Biochemist: A methionine lies among valine and threonine side chains on the strands of our target, a plasmid stabilization system protein from Cyanophyceae.

The target sequence is: MTNLNENINYTVVISIDAGEFFESASAILQRKLDRCFDRLKINPRNHPNIKSLKGELSGYYRYRVGDYRVIYEVNDDLKMVTVVFIAHRSKVYE

The starting 65-residue minibinder is: MLNLKLSPKDKEVVEMYKNYPELVIEVMIKAVRQFGLSPDQFKWDPKKGRIDAGNYIIPVKLPGQ

Co-folded model of the target and the binder:
């Protein structure tokens, strides 16, 4: 069954660094990251894997993908999600 | 483009890329506005399904591709 009929509301944009991480990831991790990006296109704030970050990363969000975190910011005026980097959970304080 | 107020840079993108699909042009305009890019900083690669936009990559898949 496909969820292609869900309302896509955001454009997801990926930094070069995050893109390089994606290209070097295993096929399994790439598929999980693709599902993350698809969710961010629909709603970048309301999902069990999403938390807003605090402290020095205030204003950013993270999406949990296994042991990794997808770090992004949201511009609601332009309906854009900018994925800034992807890193192991040990490098991201939640 | 309903509800869009095109800046001079936005109009340069529309004119420079007028032969591209409207979806691609809209994504380029968003990137110009968000990141302050110049219209000549875009590279559309339909085979890879992406736009290179300065230091960013925008995955875009056209319907039927």
């Amino acid at each position: 069954m496909t969820n292609l009929n869900e309302n896509i509301n955001y454009t997801v944009v990926i930094s070069i660094d995050a893109g390089e991480f994606f290209e070097s990831a295993s096929a399994i991790l790439q598929r999980k990251l693709d599902r993350c990006f698809d969710r961010l296109k629909i709603n970048p704030r309301n999902h069990p894997n999403i938390k807003s970050l605090k402290g020095e990363l205030s204003g950013y969000y993270r999406y949990r993908v296994g042991d990794y975190r997808v770090i992004y910011e949201v511009n609601d005026d332009l309906k854009m999600v900018t994925v800034v980097f992807i890193a192991h959970r040990s490098k991201v304080y939640e | 483009m309903l509800n869009l107020k095109l800046s001079p840079k936005d109009k340069e993108v529309v004119e420079m890329y007028k032969n591209y699909p409207e979806l691609v042009i809209e994504v380029m305009i968003k990137a110009v506005r968000q990141f302050g890019l110049s219209p000549d900083q875009f590279k559309w690669d339909p085979k890879k399904g992406r736009i290179d936009a300065g230091n960013y990559i925008i995955p875009v898949k056209l319907p039927g591709q």

How do they meet?

Structural biologist: The binder's second helix covers that methionine, Met80, using Lys30, Gln34 and Phe35. Its third strand, Tyr56 to Pro59, runs alongside target Val13 to Ile16. All structures and binding outcomes here are computational estimates, and none has been measured.

Biochemist: What does Ile58Arg do in the binder?

Structural biologist: The modelled interface deteriorates sharply. Ile58 rests against target Val13, and with arginine the binder has no reliable placement. A long, charged side chain probably suits that nonpolar spot poorly.

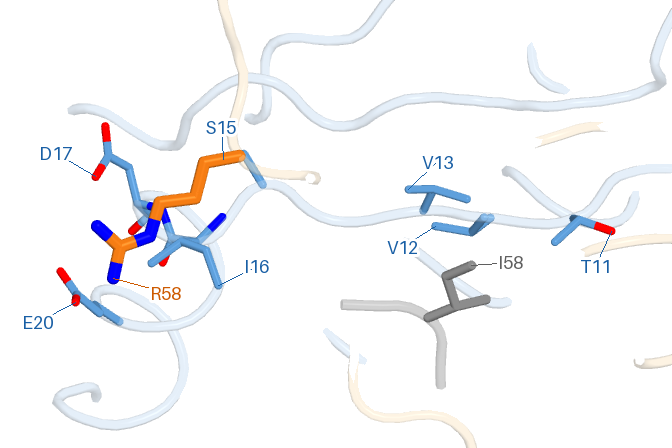
Ile58Arg is overlaid on the earlier pose near target Val13 and Ser15, with the old side chain gray, the new one orange and target residues blue. Dashes in these pictures mark polar contacts in a single prediction; only those that persist from model to model count as bonds in the text.

Biochemist: And Ala31Phe, Tyr56Gln and Ile57Phe together?

Structural biologist: Again the modelled interface deteriorates greatly, leaving the pose uncertain. Originally, Ala31 grazes target Met80, Tyr56 lies over target Val13, Ile14, Ser15 and Thr82, and Ile57 contacts target Ile14 and Ile16. Crowding or loss of the tyrosine ring could be responsible.

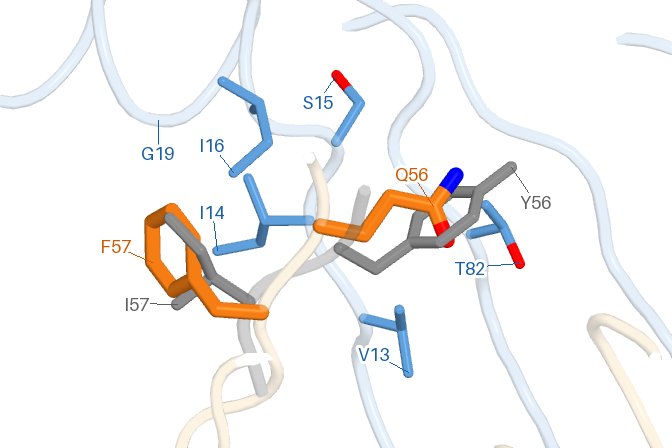
Tyr56Gln and Ile57Phe are overlaid on the earlier pose beside target Val13, Ile14, Ile16 and Thr82.

Biochemist: What about Leu23Glu with Gln34Lys?

Structural biologist: The modelled interface deteriorates, so the starting design stays. Leu23 has no lasting target contact, whereas Gln34 hydrogen-bonds to target Asn75 and touches Leu78 and Met80. The mutant cannot be placed with confidence, and neither change can be singled out.

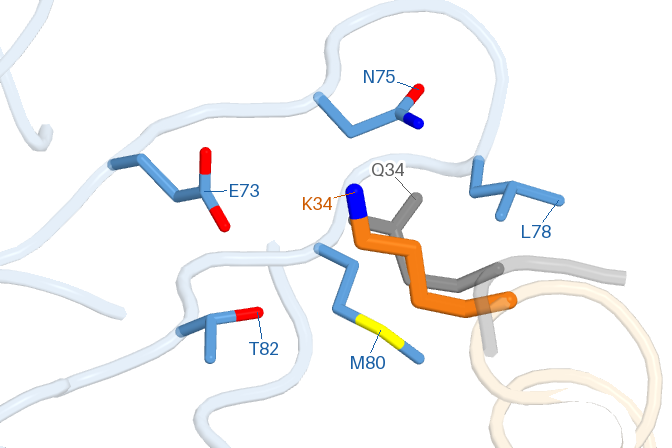
Gln34Lys is shown near target Asn75, Leu78 and Met80.

Biochemist: How does Pro59Leu fare?

Structural biologist: It improves the modelled interface greatly and gives the best design so far. Pro59 touches target Ile14, while Leu59 forms a backbone hydrogen bond with target Val12 and nestles against Val12 and Phe37. Proline has no amide hydrogen to donate, so leucine plausibly extends the strand pairing while covering more nonpolar surface. Binder Ile57 also gains packing against target Ile14, although Tyr56 loses target Ser15 and Thr82.

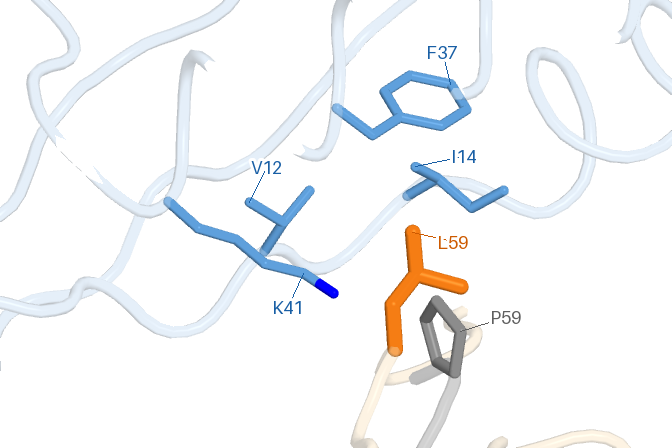
Pro59Leu is shown with target Val12, Ile14, Phe37 and Lys41.

Biochemist: What happens on adding Asp10Glu and Leu23Glu?

Structural biologist: The modelled interface improves, and both changes are kept. These positions, in the first and second helices, have no steady target contact before or after. Binder Tyr56 regains target Ser15 and Thr82, but any effect of the changes seems indirect.

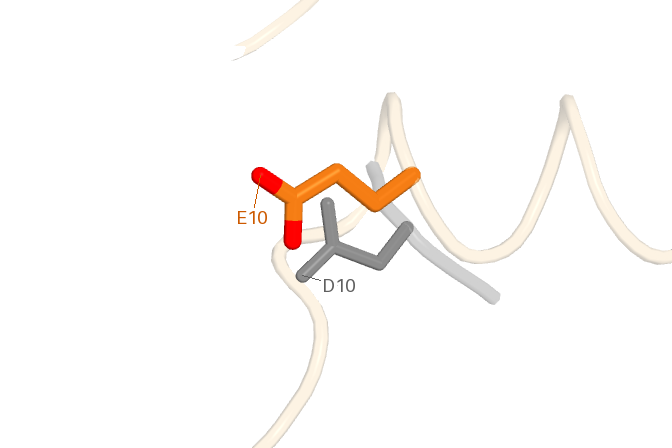
Asp10Glu is shown with no target residue close enough to draw.

Biochemist: And Gln34Lys with Pro63Lys and Gly64Lys?

Structural biologist: This mutant's modelled interface deteriorates. Binder position 34 trades its hydrogen bond to target Asn75 for a salt bridge to Glu73 and contact with Leu78. The two tail positions stay clear of the target, so the contacts offer no obvious cause.

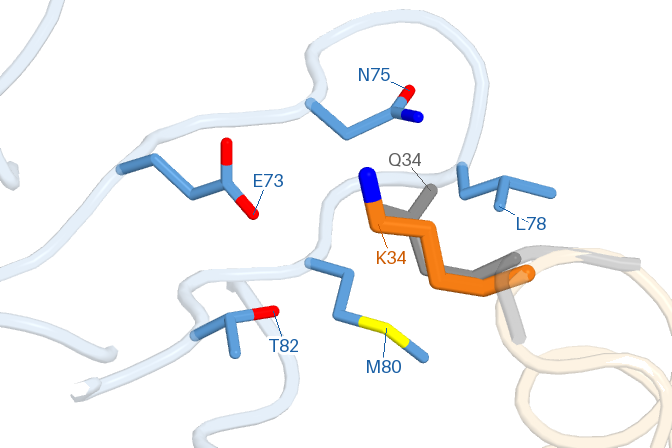
Gln34Lys is shown among target Glu73, Asn75 and Leu78.

Biochemist: What does Val27Ala do alone?

Structural biologist: The modelled interface is essentially unchanged, and the mutant is not kept. Shortening this helix residue nearly removes its contact with target Thr11. Elsewhere, binder Lys30 gains a hydrogen bond to the backbone of target Lys79, Arg50 reaches target Phe22, and Tyr56 leaves target Ser15. The gains and losses may cancel.

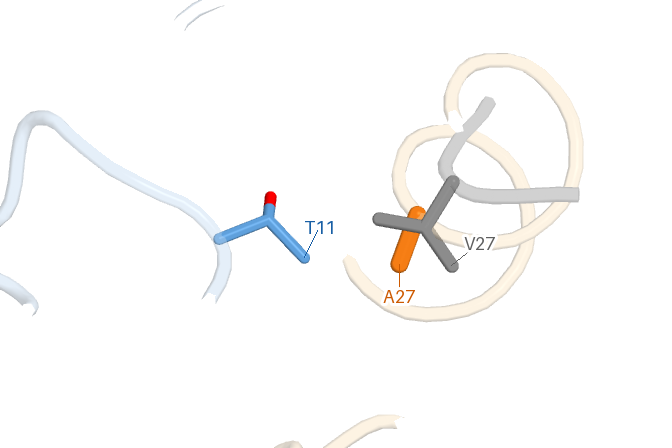
Val27Ala is shown beside target Thr11.

Biochemist: And Val27Ala together with Asn3Asp and Trp44Tyr?

Structural biologist: The modelled interface improves, making this the best design so far. Ala27 again only brushes target Thr11, and Lys30 again bonds to the backbone of target Lys79. Binder positions 3, in a loop, and 44, in the first strand, make no steady target contact. Since Val27Ala alone is neutral, one or both probably contribute, though the contacts don't show how.

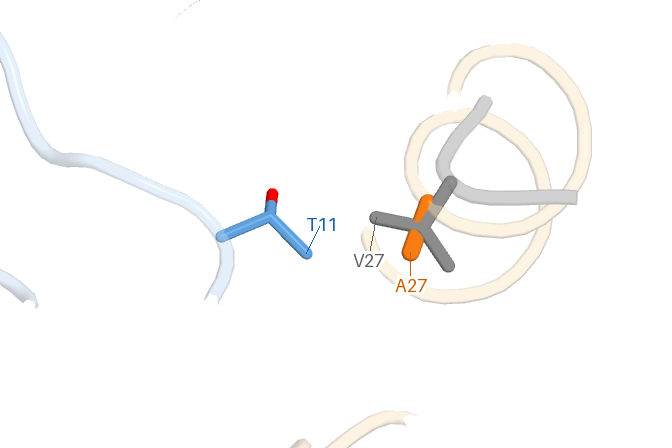
The Val27Ala change is drawn with target Thr11.

Biochemist: What about Gln34Lys by itself on that design?

Structural biologist: The modelled interface holds about level, so Gln34 stays. Lysine gives up target Asn75, pairs with Glu73 and lies against Leu78 and Met80. One polar contact apparently substitutes for another, perhaps because water competes for the charges and limits what a salt bridge adds.

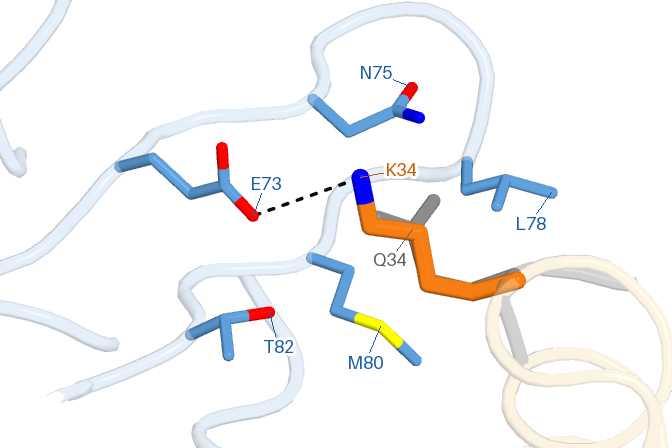
Gln34Lys is shown with target Glu73, Asn75, Leu78 and Met80.

Biochemist: How do Ala27Val, Gln34Lys and Leu59Val fare together?

Structural biologist: The modelled interface deteriorates markedly. Val27 recovers contact with target Thr11, but Lys34 loses the bond to target Asn75 without forming a salt bridge. Val59 keeps its backbone pairing yet touches target Lys41 in place of Phe37, and Ile57 loses its packing against target Ile14. Several losses may add up.

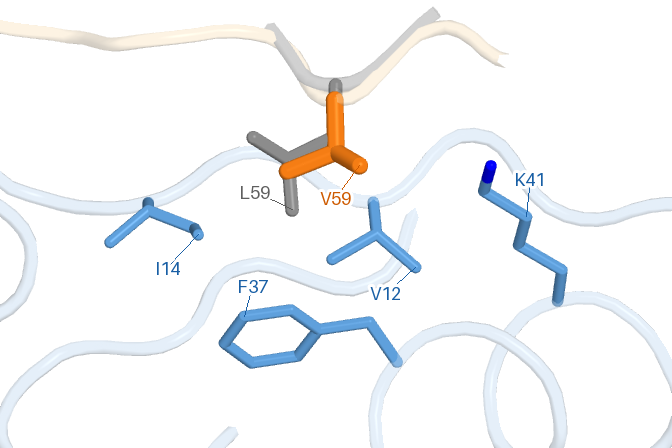
Leu59Val is shown near target Val12, Ile14, Phe37 and Lys41.

Biochemist: And Leu59Val alone?

Structural biologist: The modelled interface deteriorates, though less severely. Valine keeps leucine's contacts with target Val12, Ile14 and Phe37, and its backbone gains a hydrogen bond to Lys41. Elsewhere, binder Lys30 shifts its packing from target Met80 to Thr11, Phe35 loses target Thr82, and Lys48 pairs with target Glu23. That mixed picture gives no clear cause, but leucine's longer reach may fill the patch better.

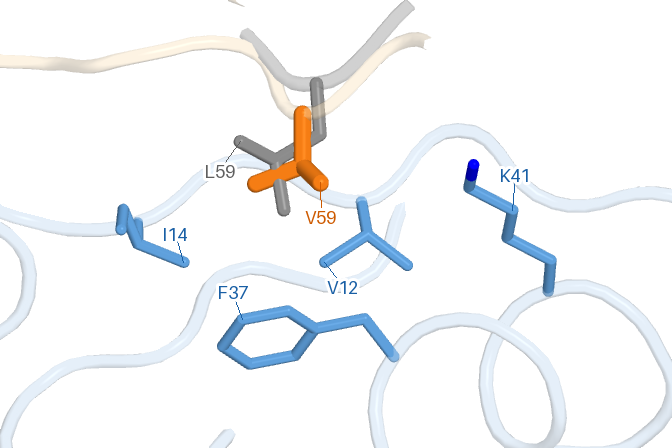
Leu59Val is drawn beside target Val12, Ile14, Phe37 and Lys41.

Biochemist: What comes of Gln34Leu with Phe35Ser?

Structural biologist: A large deterioration in the modelled interface. Phe35 spans target Val13, Met80 and Thr82, and the small, polar serine holds none of them. Leu34 touches target Val13 and Met80, but its side chain cannot hydrogen-bond to Asn75. Binder Lys30 also lets go of target Leu78. Losing the ring is a likely cause, though this pair doesn't isolate it.

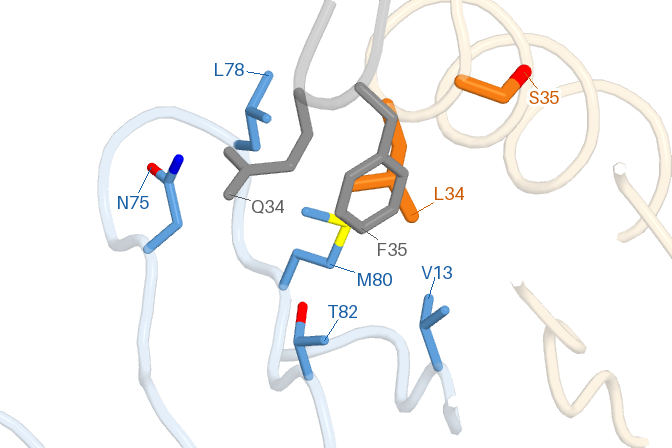
Gln34Leu and Phe35Ser are shown with target Val13, Asn75, Met80 and Thr82.

Biochemist: What about Glu23Lys, Ile57Val and Ile58Tyr?

Structural biologist: The modelled interface deteriorates steeply, and no dependable pose emerges. Beforehand, Glu23 has no steady target partner, Ile57 lies against target Ile14 and Ile16, and Ile58 against target Val13. Trimming one isoleucine and enlarging the other may spoil the strand's fit.

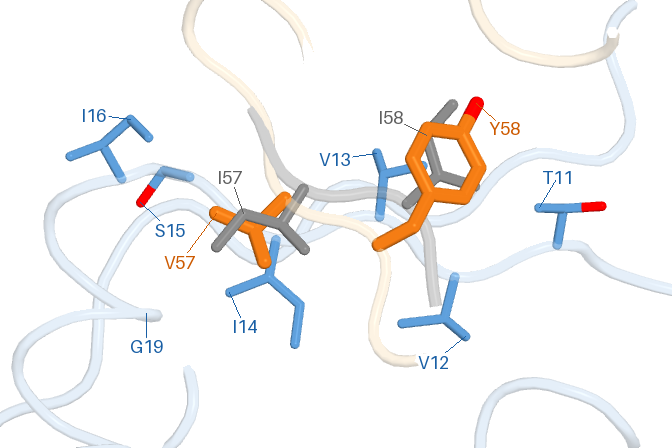
Ile57Val and Ile58Tyr are overlaid on the earlier pose along target Val13, Ile14 and Ile16.

Biochemist: How does Phe35Ile do?

Structural biologist: On its own it makes the modelled interface deteriorate greatly. Isoleucine keeps target Met80 but misses Val13 and Thr82. Binder Lys30 also slips off target Met80, while Gln34 adds contact with target Asn75. Being hydrophobic seems insufficient here, and the breadth of the ring probably matters.

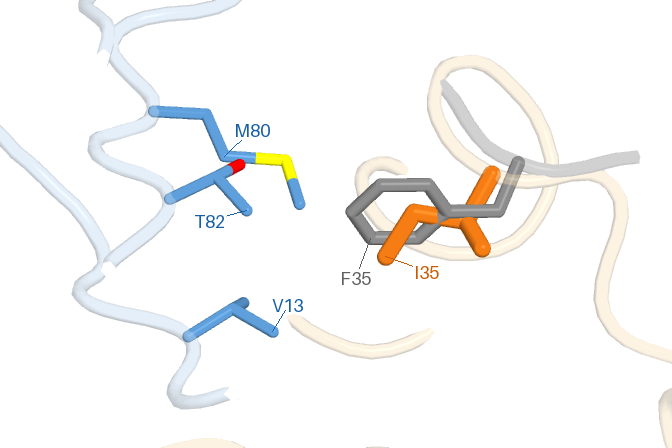
Phe35Ile is shown against target Val13, Met80 and Thr82.

Biochemist: And Ala27Val paired with Gln34Lys?

Structural biologist: Here the modelled interface deteriorates. Val27 meets target Thr11 and Lys34 swaps target Asn75 for Glu73, while Lys30 loses its bond to the backbone of target Lys79. Separate swaps at these two positions are roughly neutral, so valine and lysine may be less compatible together.

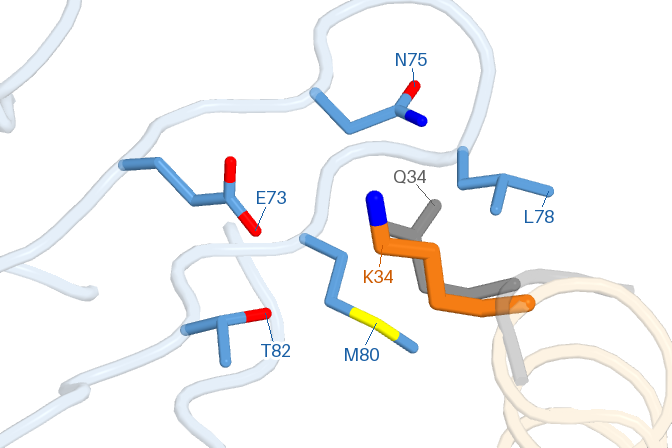
Gln34Lys is drawn near target Glu73, Asn75 and Met80.

Biochemist: What do Lys30Met, Ala31Met and Ile58Trp do?

Structural biologist: The modelled interface deteriorates heavily, with no trustworthy placement. Lys30 hydrogen-bonds to target Thr11 and the backbones of Leu78 and Lys79, which methionine's side chain cannot reproduce. Extra bulk at binder position 31, beside target Met80, or 58, over target Val13, could also interfere.

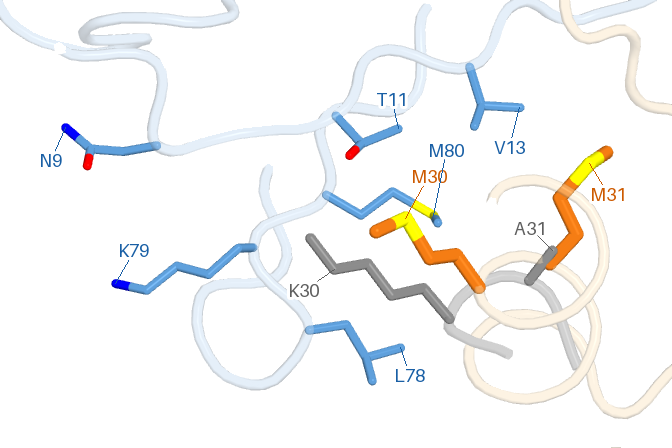
Lys30Met and Ala31Met are shown with target Thr11, Leu78, Lys79 and Met80.

Biochemist: And Pro8Lys?

Structural biologist: The modelled interface stays much the same, and the change is not carried forward. Neither residue at this first-helix position engages the target, which fits the outcome.

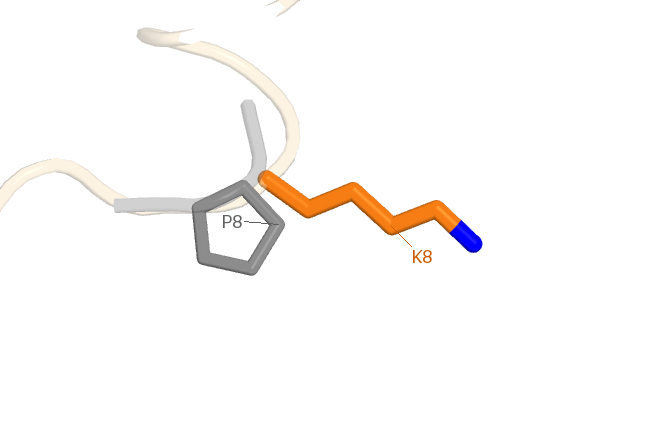
Pro8Lys is shown with no target residue near enough to draw.

Biochemist: What about Lys9Glu, Gln34Lys and Tyr56Phe?

Structural biologist: The modelled interface deteriorates sharply. Binder position 9 stays off the target, and Lys34 again exchanges target Asn75 for Glu73. Phe56 keeps target Ser15 and Thr82 but touches Ile14 instead of Val13. The tyrosine hydroxyl might help seat the ring, but these modest shifts don't explain so large a drop, and the changes cannot be separated.

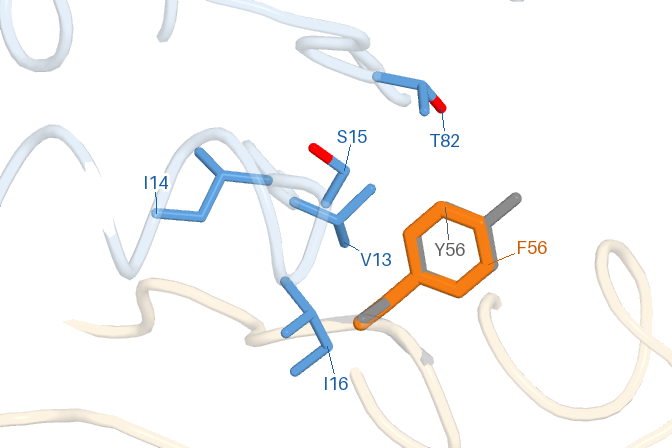
Tyr56Phe is shown beside target Val13, Ile14, Ser15 and Thr82.

Biochemist: Which design comes out best overall?

Structural biologist: The one carrying Asn3Asp, Asp10Glu, Leu23Glu, Val27Ala, Trp44Tyr and Pro59Leu. Its interface is confidently modelled and greatly improved over the start.

Its sequence is: MLDLKLSPKEKEVVEMYKNYPEEVIEAMIKAVRQFGLSPDQFKYDPKKGRIDAGNYIILVKLPGQ

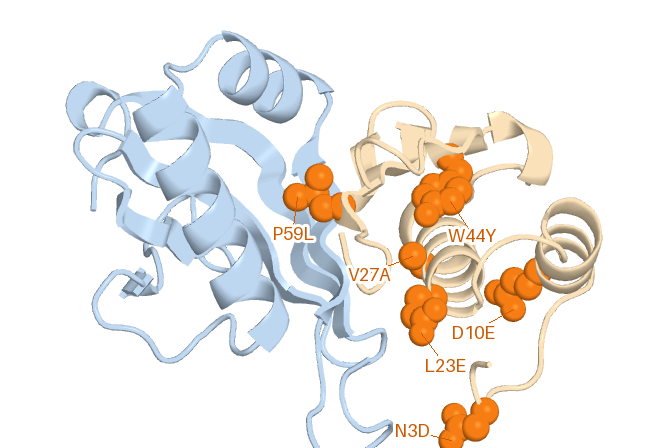
The whole final complex is shown with the target pale blue, the binder pale orange and side chains that differ from the start as orange spheres.

Biochemist: So what does this target want from a binder?

Structural biologist: The predictions favor backbone pairing along its strand, with binder Asn55, Ile57 and Leu59 bonded to target Ile16, Ile14 and Val12 respectively. At binder position 59, leucine, which reaches target Phe37, does better than proline or valine. Tyr56, Ile57 and Ile58 supply aromatic and branched nonpolar packing, although positions 56 and 57 are never changed alone.

On the binder's helix, they favor a broad ring at 35 over target Val13, Met80 and Thr82. The best design also keeps Lys30 bonded to the target backbone at Leu78 and Lys79, small residues at 27 and 31, and Gln34 at target Asn75. From the second strand, Arg50 adds a salt bridge to target Glu23.

The predictions disfavor arginine at binder position 58 and losing the ring at 35, and, less certainly, extra bulk at 31 or 58. Lysine at 34 brings no predicted gain, even when it forms a new salt bridge.